Researcher: This site on the flagellar protein FliS, from Stappiaceae, mixes greasy helical surfaces with polar and charged side chains. How does a nanobody bury the former while satisfying the latter?

The target is: MFEVLVEIVVDGGHGVRAYDACARAARVRIASEPENAAALTLIMYAAQGIVEAYDDQPLPVDGADALLENFRTMVRMLSEAYETGSIEAKLAAVNAFSVRLAKVAKNEL

The starting nanobody is: QVQLQESGGGLVQAGGSLRLSCAASGSTFSLLDMGWYRQAPGKEREFVAGINWVGSTNYADSVKGRFTISRDNAKNTVYLQMNSLKPEDTAVYYCAVLNPWVVPPLYPSGKGVSYWGQGTQVTVSS

Modelled complex:
Amino acid sequence: MFEVLVEIVVDGGHGVRAYDACARAARVRIASEPENAAALTLIMYAAQGIVEAYDDQPLPVDGADALLENFRTMVRMLSEAYETGSIEAKLAAVNAFSVRLAKVAKNEL
Amino acid sequence: QVQLQESGGGLVQAGGSLRLSCAASGSTFSLLDMGWYRQAPGKEREFVAGINWVGSTNYADSVKGRFTISRDNAKNTVYLQMNSLKPEDTAVYYCAVLNPWVVPPLYPSGKGVSYWGQGTQVTVSS
Repeated sequence: MFEVLVEIVVDGGHGVRAYDACARAARVRIASEPENAAALTLIMYAAQGIVEAYDDQPLPVDGADALLENFRTMVRMLSEAYETGSIEAKLAAVNAFSVRLAKVAKNEL
Repeated sequence: QVQLQESGGGLVQAGGSLRLSCAASGSTFSLLDMGWYRQAPGKEREFVAGINWVGSTNYADSVKGRFTISRDNAKNTVYLQMNSLKPEDTAVYYCAVLNPWVVPPLYPSGKGVSYWGQGTQVTVSS
């Protein structure tokens, strides 16, 4: 369901530009998929946060792979909930994703 | 806020083993990425090992094959099993909550660490 957004990063070479493309793809889907809008907004926000964090840095292979693994695990959690889960499971996944994003924001303080 | 308490440090002969523990409180542990850093006198703090929220691990090259990071979500605890210890491993070891976007390979001194423990001394005698 949402893993195609991760594949944009995989196919784009794991760099900051690929995450920007991922964010734009998520944004386009928000308008056309209102039932998925909360999940797509979170994915878009996460990808935008990565772009902002690394915009002026080279991204060595080891760092890019580790970052992608973390992004993939979070997107997979949303995909699994939205493909097979109840409304309660979807809400739990949205909340868990949001908690992990909030920890990123606190780290930047 | 998250509070971290390390234990298990001490004095050990070269070739020996130690197991460090870090108990976490005040947060949802199962959603945290956890790690260990160390700092020798006169050196910058350096990454040792990390374990993400789904159990994937990574290690600094200097400890790969000798150290094992693990987690027990039921006990809110992360562990560092240190085998084949060398005098070069002498340092204060810090438990850490990692930021999933500010990864250790890019910031090996711990710039992205959200919370630090107090540290536990490991001394390896020759």

Modeller: Every structure and binding outcome here is computed, and nothing is measured. Numbering is sequential along each chain, not by an antibody scheme. Each round alters the baseline, the best binder so far.

Researcher: Round one makes N52->S and V54->N in CDR2. N52 grazes target E69, N70 and T73, while V54 rests on T73.

Modeller: Predicted binding is weaker, with no reliable pose. Losing valine's nonpolar contact may matter, but either change could be responsible.

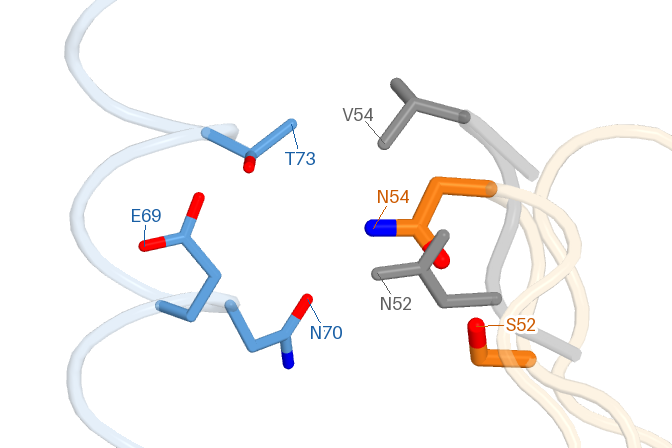
N52->S and V54->N, with old side chains gray, new ones orange, and target E69, N70 and T73 blue. Throughout, dashed lines are the polar contacts of just the one model drawn; the description keeps to bonds found in a majority of the models.

Researcher: What about V103->A with L106->R in CDR3? V103 touches target G63 and A66, its backbone hydrogen-bonding to Y54. L106 covers target Y54, L59, P60 and G63.

Modeller: The pair is predicted to bind more weakly, and its placement is uncertain. This largely nonpolar patch may tolerate lost packing or added charge poorly.

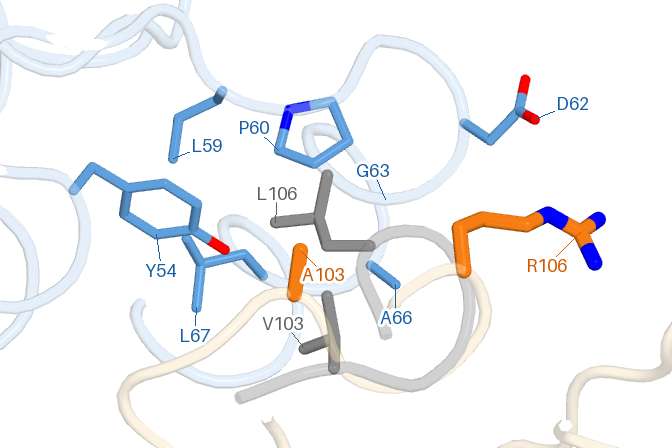
V103->A and L106->R near target Y54, L59, P60, G63 and A66.

Researcher: W53->F replaces a CDR2 tryptophan that hydrogen-bonds to target T73 and lies against T73, M74, M77 and R100.

Modeller: Predicted binding weakens. No dependable pose emerges, but phenylalanine lacks the indole's breadth and hydrogen-bond donor, and either could matter.

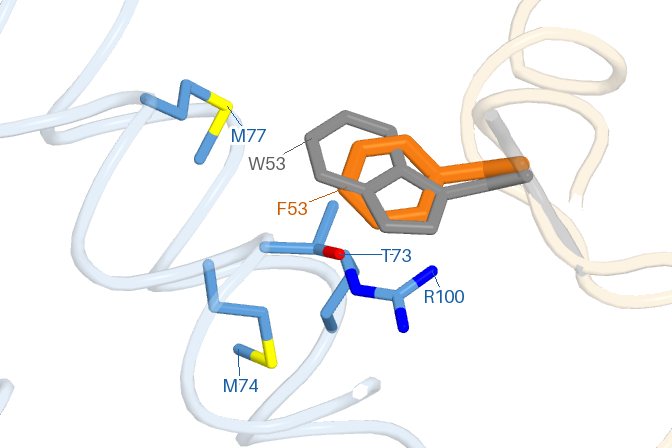
W53->F beside target T73, M74, M77 and R100.

Researcher: And G112->Y with S114->T in CDR3? Both original residues hydrogen-bond to target N107, glycine through its backbone.

Modeller: This design is predicted to bind more weakly, without a trustworthy pose. Added bulk might distort the loop, though the changes aren't separated.

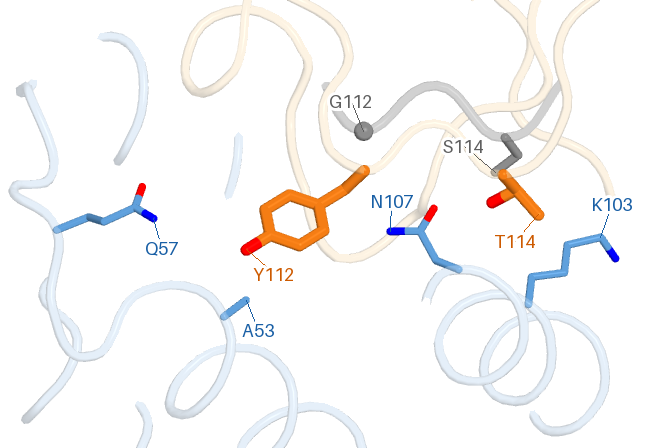
G112->Y and S114->T near target A53, Q57, K103 and N107.

Researcher: Suppose S114->Q alone replaces that serine bonded to target N107.

Modeller: Predicted binding is about the same, so the starting design remains the baseline. Glutamine leans on target K103 and bonds to its backbone, apparently an even trade.

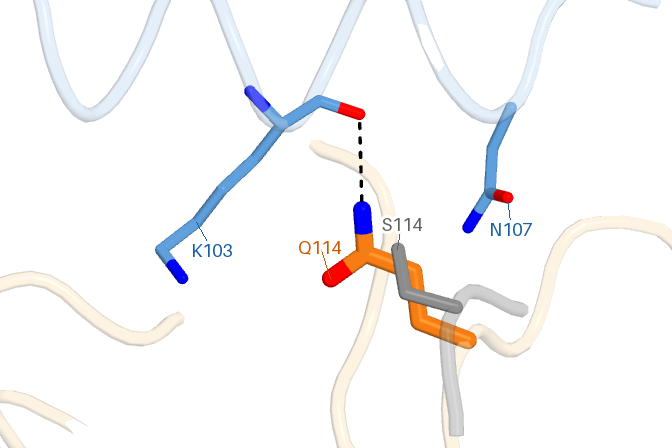
S114->Q with target K103 and N107.

Researcher: In CDR1, L31->I alters a leucine that touches target A96 and V99 and bonds through its backbone to R100.

Modeller: The isomer gives weaker predicted binding and no convincing pose. Branching nearer the backbone may spoil the fit against this helix.

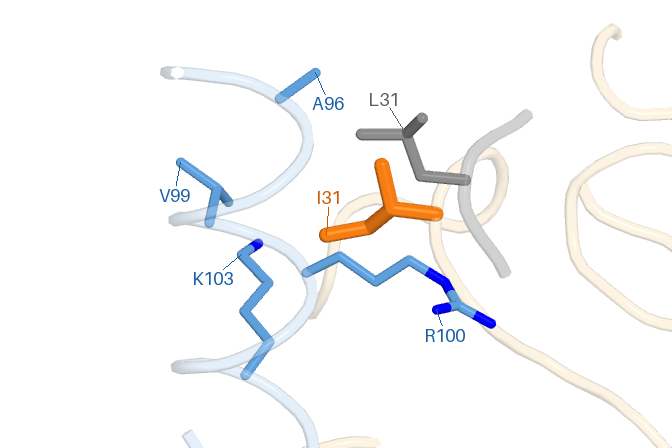
L31->I near target A96, V99, R100 and K103.

Researcher: Its neighbour L32 rests against target K103. What does L32->D do?

Modeller: It is predicted to bind far more tightly and becomes the baseline. Aspartate forms a salt bridge with target K103, which also gains a hydrogen bond from binder T28 and packing from binder P100. Pairing the lysine's charge, which leucine cannot do, probably explains the gain.

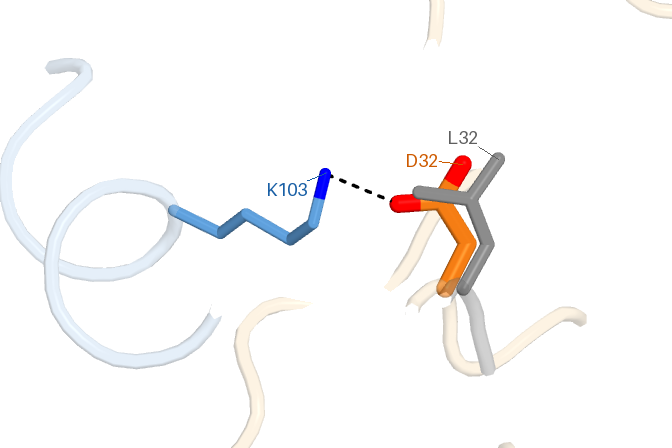
L32->D beside target K103.

Researcher: Round eight is W101->L in CDR3. The tryptophan contacts target A46, I50, L67, F71, M74, L101 and V104, and its backbone bonds to Y54.

Modeller: Predicted binding is stronger, and the change is kept. Leucine sits against target A46, G49, I50, L101 and V104, while binder V103 and Y107 gain hydrogen bonds to target Y54 and A53, respectively. A smaller hydrophobe may let the loop settle better, despite binder W53 losing its bond to target T73.

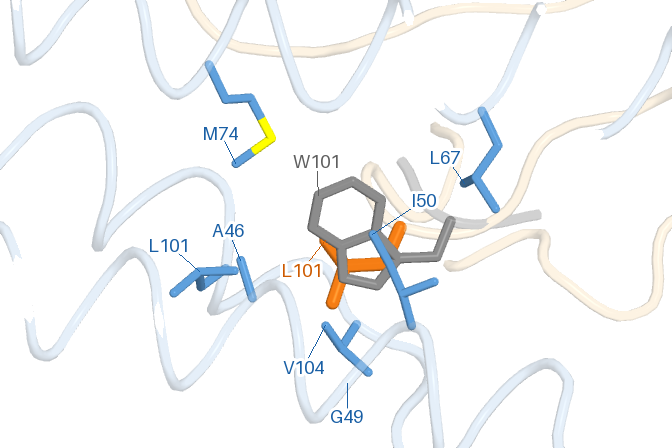
W101->L among target A46, G49, I50, L67, M74, L101 and V104.

Researcher: V113->P changes a residue with no steady target contact. What follows?

Modeller: Predicted binding is essentially unchanged, so valine stays. Proline brushes target N107. New packing on target A53 may offset binder L106 slipping off target Y54 and G63.

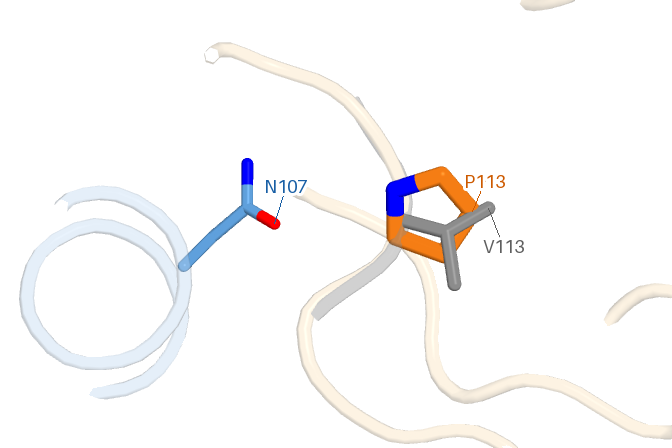
V113->P near target N107.

Researcher: Round ten combines V103->H and S114->Y. V103 now touches target A66 and L67, its backbone bonded to Y54. S114 bonds to target K103's backbone.

Modeller: The combination is predicted to bind more tightly, and both carry forward. Histidine keeps the backbone bond and meets target G63 and A66, while tyrosine lies against target K103 and K106. Binder D33 and N52 gain hydrogen bonds to target N70, and binder W53 regains its own to target T73. The whole interface may seat better, but neither change alone can be credited.

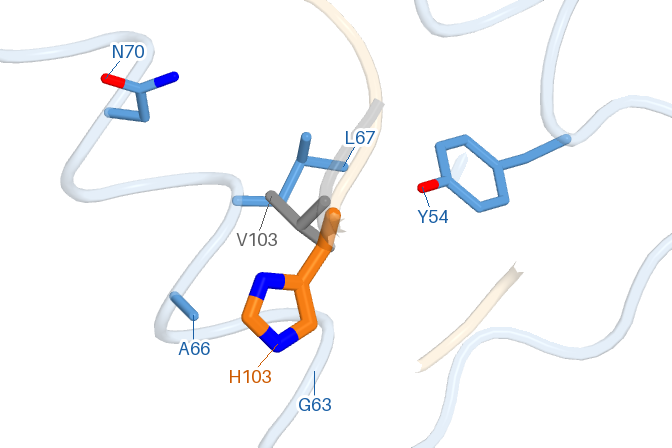
V103->H with target Y54, G63, A66, L67 and N70.

Researcher: What about L101->F, at the binder leucine nestled among target A46, G49, I50, L101 and V104?

Modeller: Predicted binding is far weaker. Phenylalanine reaches target L67 and M74, as tryptophan does, while binder N52 and Y107 lose hydrogen bonds. An aromatic ring here may displace the surrounding interface.

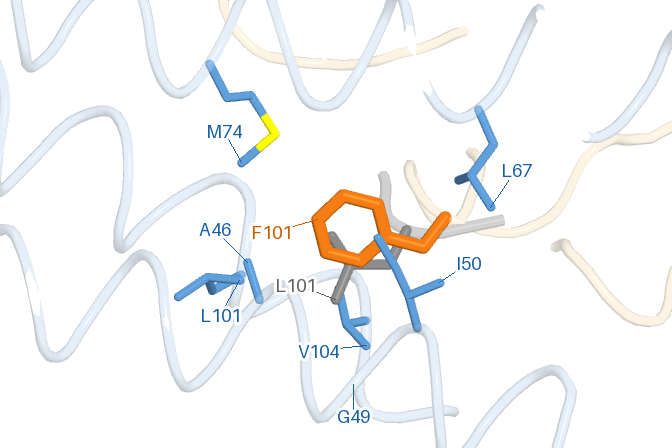
L101->F among target A46, I50, L67, M74, L101 and V104.

Researcher: Y114->N replaces the tyrosine lying on target K103 and K106.

Modeller: That variant is predicted to bind much more weakly. Asparagine bonds to target K103's backbone, and binder D33 and W53 lose hydrogen bonds. It probably cannot replace the ring's packing along the lysines.

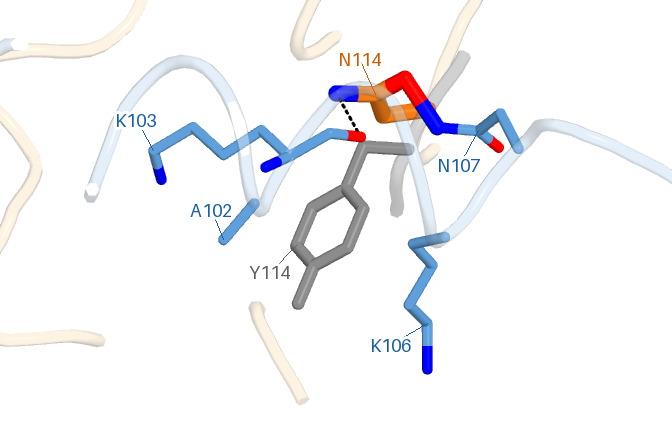
Y114->N near target A102, K103, K106 and N107.

Researcher: And L101->S, at the leucine in the pocket lined by target A46, I50 and V104?

Modeller: Much weaker predicted binding results. Serine touches only target G49 and I50, and hydrogen bonds to target N70 and T73 disappear elsewhere. It seems too small and polar for this pocket.

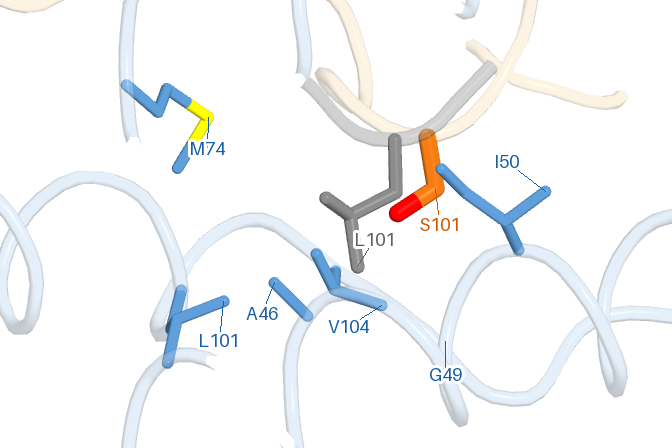
L101->S among target A46, G49, I50, M74, L101 and V104.

Researcher: V113->R puts arginine where valine has no lasting partner.

Modeller: It is predicted to bind more weakly, although arginine hydrogen-bonds with target N107 and E108. Binder W53 loses its bond to target T73, but the contacts don't clearly explain the result.

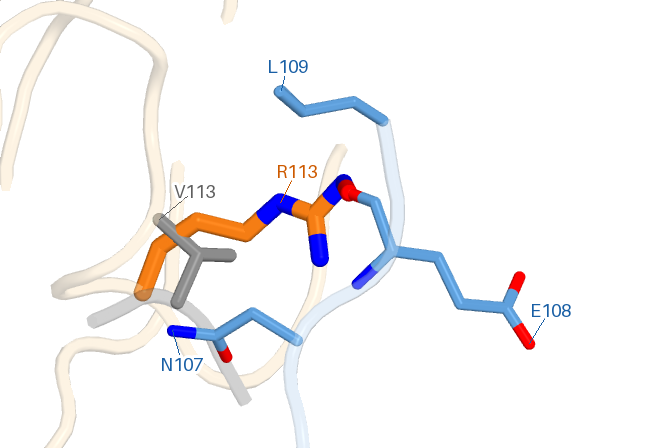
V113->R beside target N107, E108 and L109.

Researcher: Y114->F removes just the hydroxyl from the ring against target K103 and K106.

Modeller: Predicted binding becomes far weaker. Phenylalanine keeps target K103 but loses K106, and binder N52 and W53 lose hydrogen bonds. The hydroxyl may help position the ring, though it has no evident bonding partner.

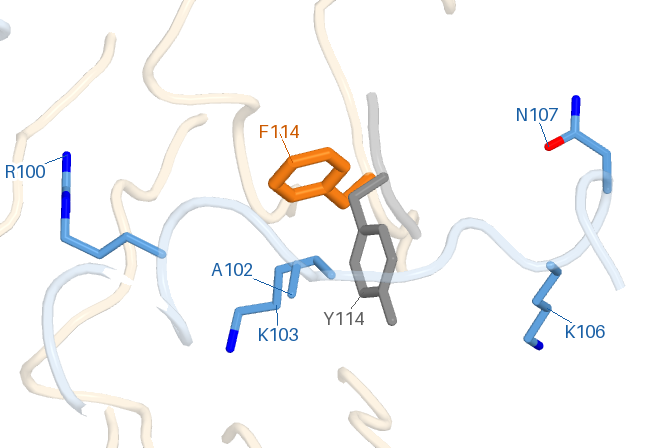
Y114->F near target R100, K103, K106 and N107.

Researcher: In CDR3, P100 touches target R100, K103 and V104, its backbone bonded to N70. How does P100->F fare?

Modeller: The nanobody is predicted to bind far more weakly. Phenylalanine keeps the backbone bond but reaches target A46, M74 and L101, while the binder's L101 loses contact with target A46 and L101. The neighbours appear to compete for one pocket.

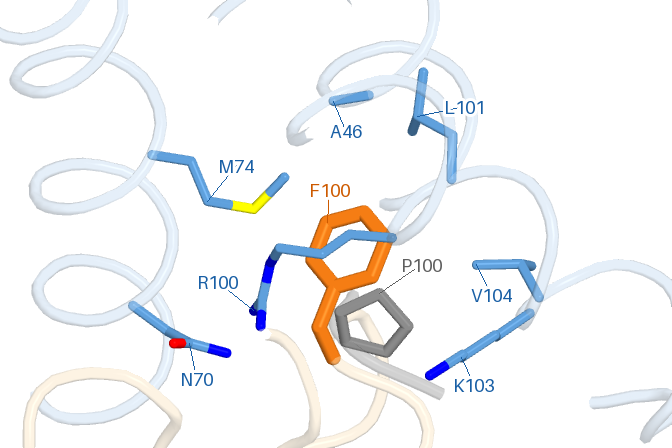
P100->F with target A46, N70, M74, L101 and V104.

Researcher: Round seventeen pairs N52->Q with L101->F. N52 hydrogen-bonds to target N70, and the leucine occupies the pocket by target I50.

Modeller: Predicted binding is weaker. Glutamine only skims target N70, phenylalanine again reaches target L67 and M74, and binder H103 and L106 lose contacts with target Y54. The ring probably contributes, given its effect alone, while glutamine's role is unclear.

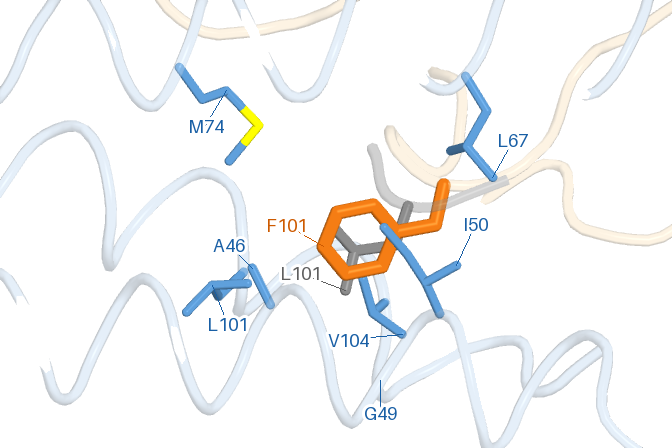
L101->F near target A46, G49, I50, L67 and M74.

Researcher: What if W53->F accompanies L101->F? The leucine fills that same pocket, while W53 spans target T73, M74, M77 and R100 and bonds to T73.

Modeller: This pair is predicted to bind much more weakly. Binder F53 loses the hydrogen bond and both methionines, while F101 extends to target M74. Both plausibly contribute, since each is unfavorable separately.

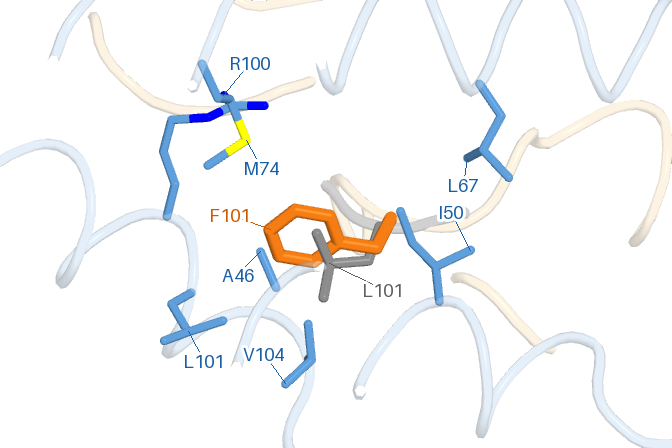
L101->F beside target A46, I50, M74, L101 and V104.

Researcher: Consider P100->I with Y107->D. Proline rests on target R100, K103 and V104, and tyrosine touches target Y54 and bonds to A53's backbone.

Modeller: Predicted binding is far weaker. Isoleucine meets target M74, R100 and L101, apparently crowding the binder's L101, which loses pocket contacts. Aspartate finds no steady partner. Either change could dominate.

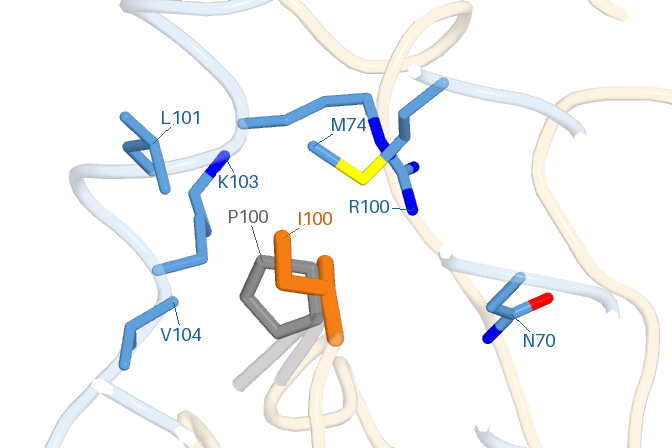
P100->I with target N70, M74, R100, L101, K103 and V104.

Researcher: Which design comes out best?

Modeller: The one carrying L32->D, W101->L, V103->H and S114->Y. It is predicted to bind far more tightly than the start, with a confidently modelled interface.

Its sequence is: QVQLQESGGGLVQAGGSLRLSCAASGSTFSLDDMGWYRQAPGKEREFVAGINWVGSTNYADSVKGRFTISRDNAKNTVYLQMNSLKPEDTAVYYCAVLNPLVHPPLYPSGKGVYYWGQGTQVTVSS

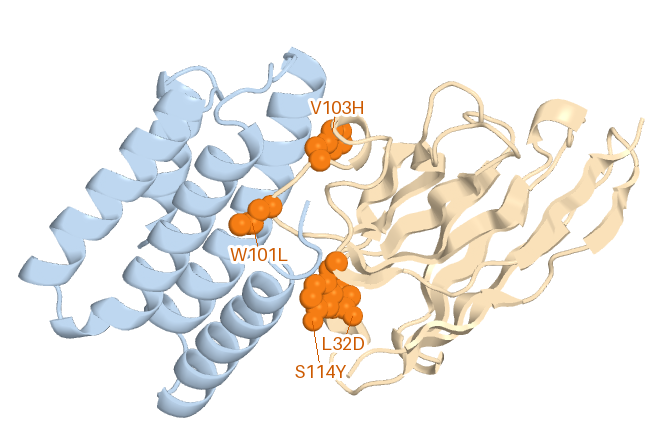
The final complex, with the target pale blue, the binder pale orange and the changed side chains as orange spheres.

Researcher: So what does this target want from a binder?

Modeller: The predictions favor acidic side chains at binder positions 32 and 33, pairing with target K103 and R100. For the pocket around target I50, they favor a medium aliphatic residue, leucine, at binder 101, with proline beside it at 100. Tyrosine at 114, hydroxyl included, suits target K103 and K106. They also favor keeping binder L31 against its helix, W53 across the target's methionines and, less certainly, N52 at target N70 and binder H103, L106 and Y107 around target Y54.

They disfavor aromatic or small polar residues at binder 101, bulk at 100, a smaller ring at 53, beta branching at 31 and arginine at 113. Extra local contacts seem worth little when they unsettle the rest of the interface.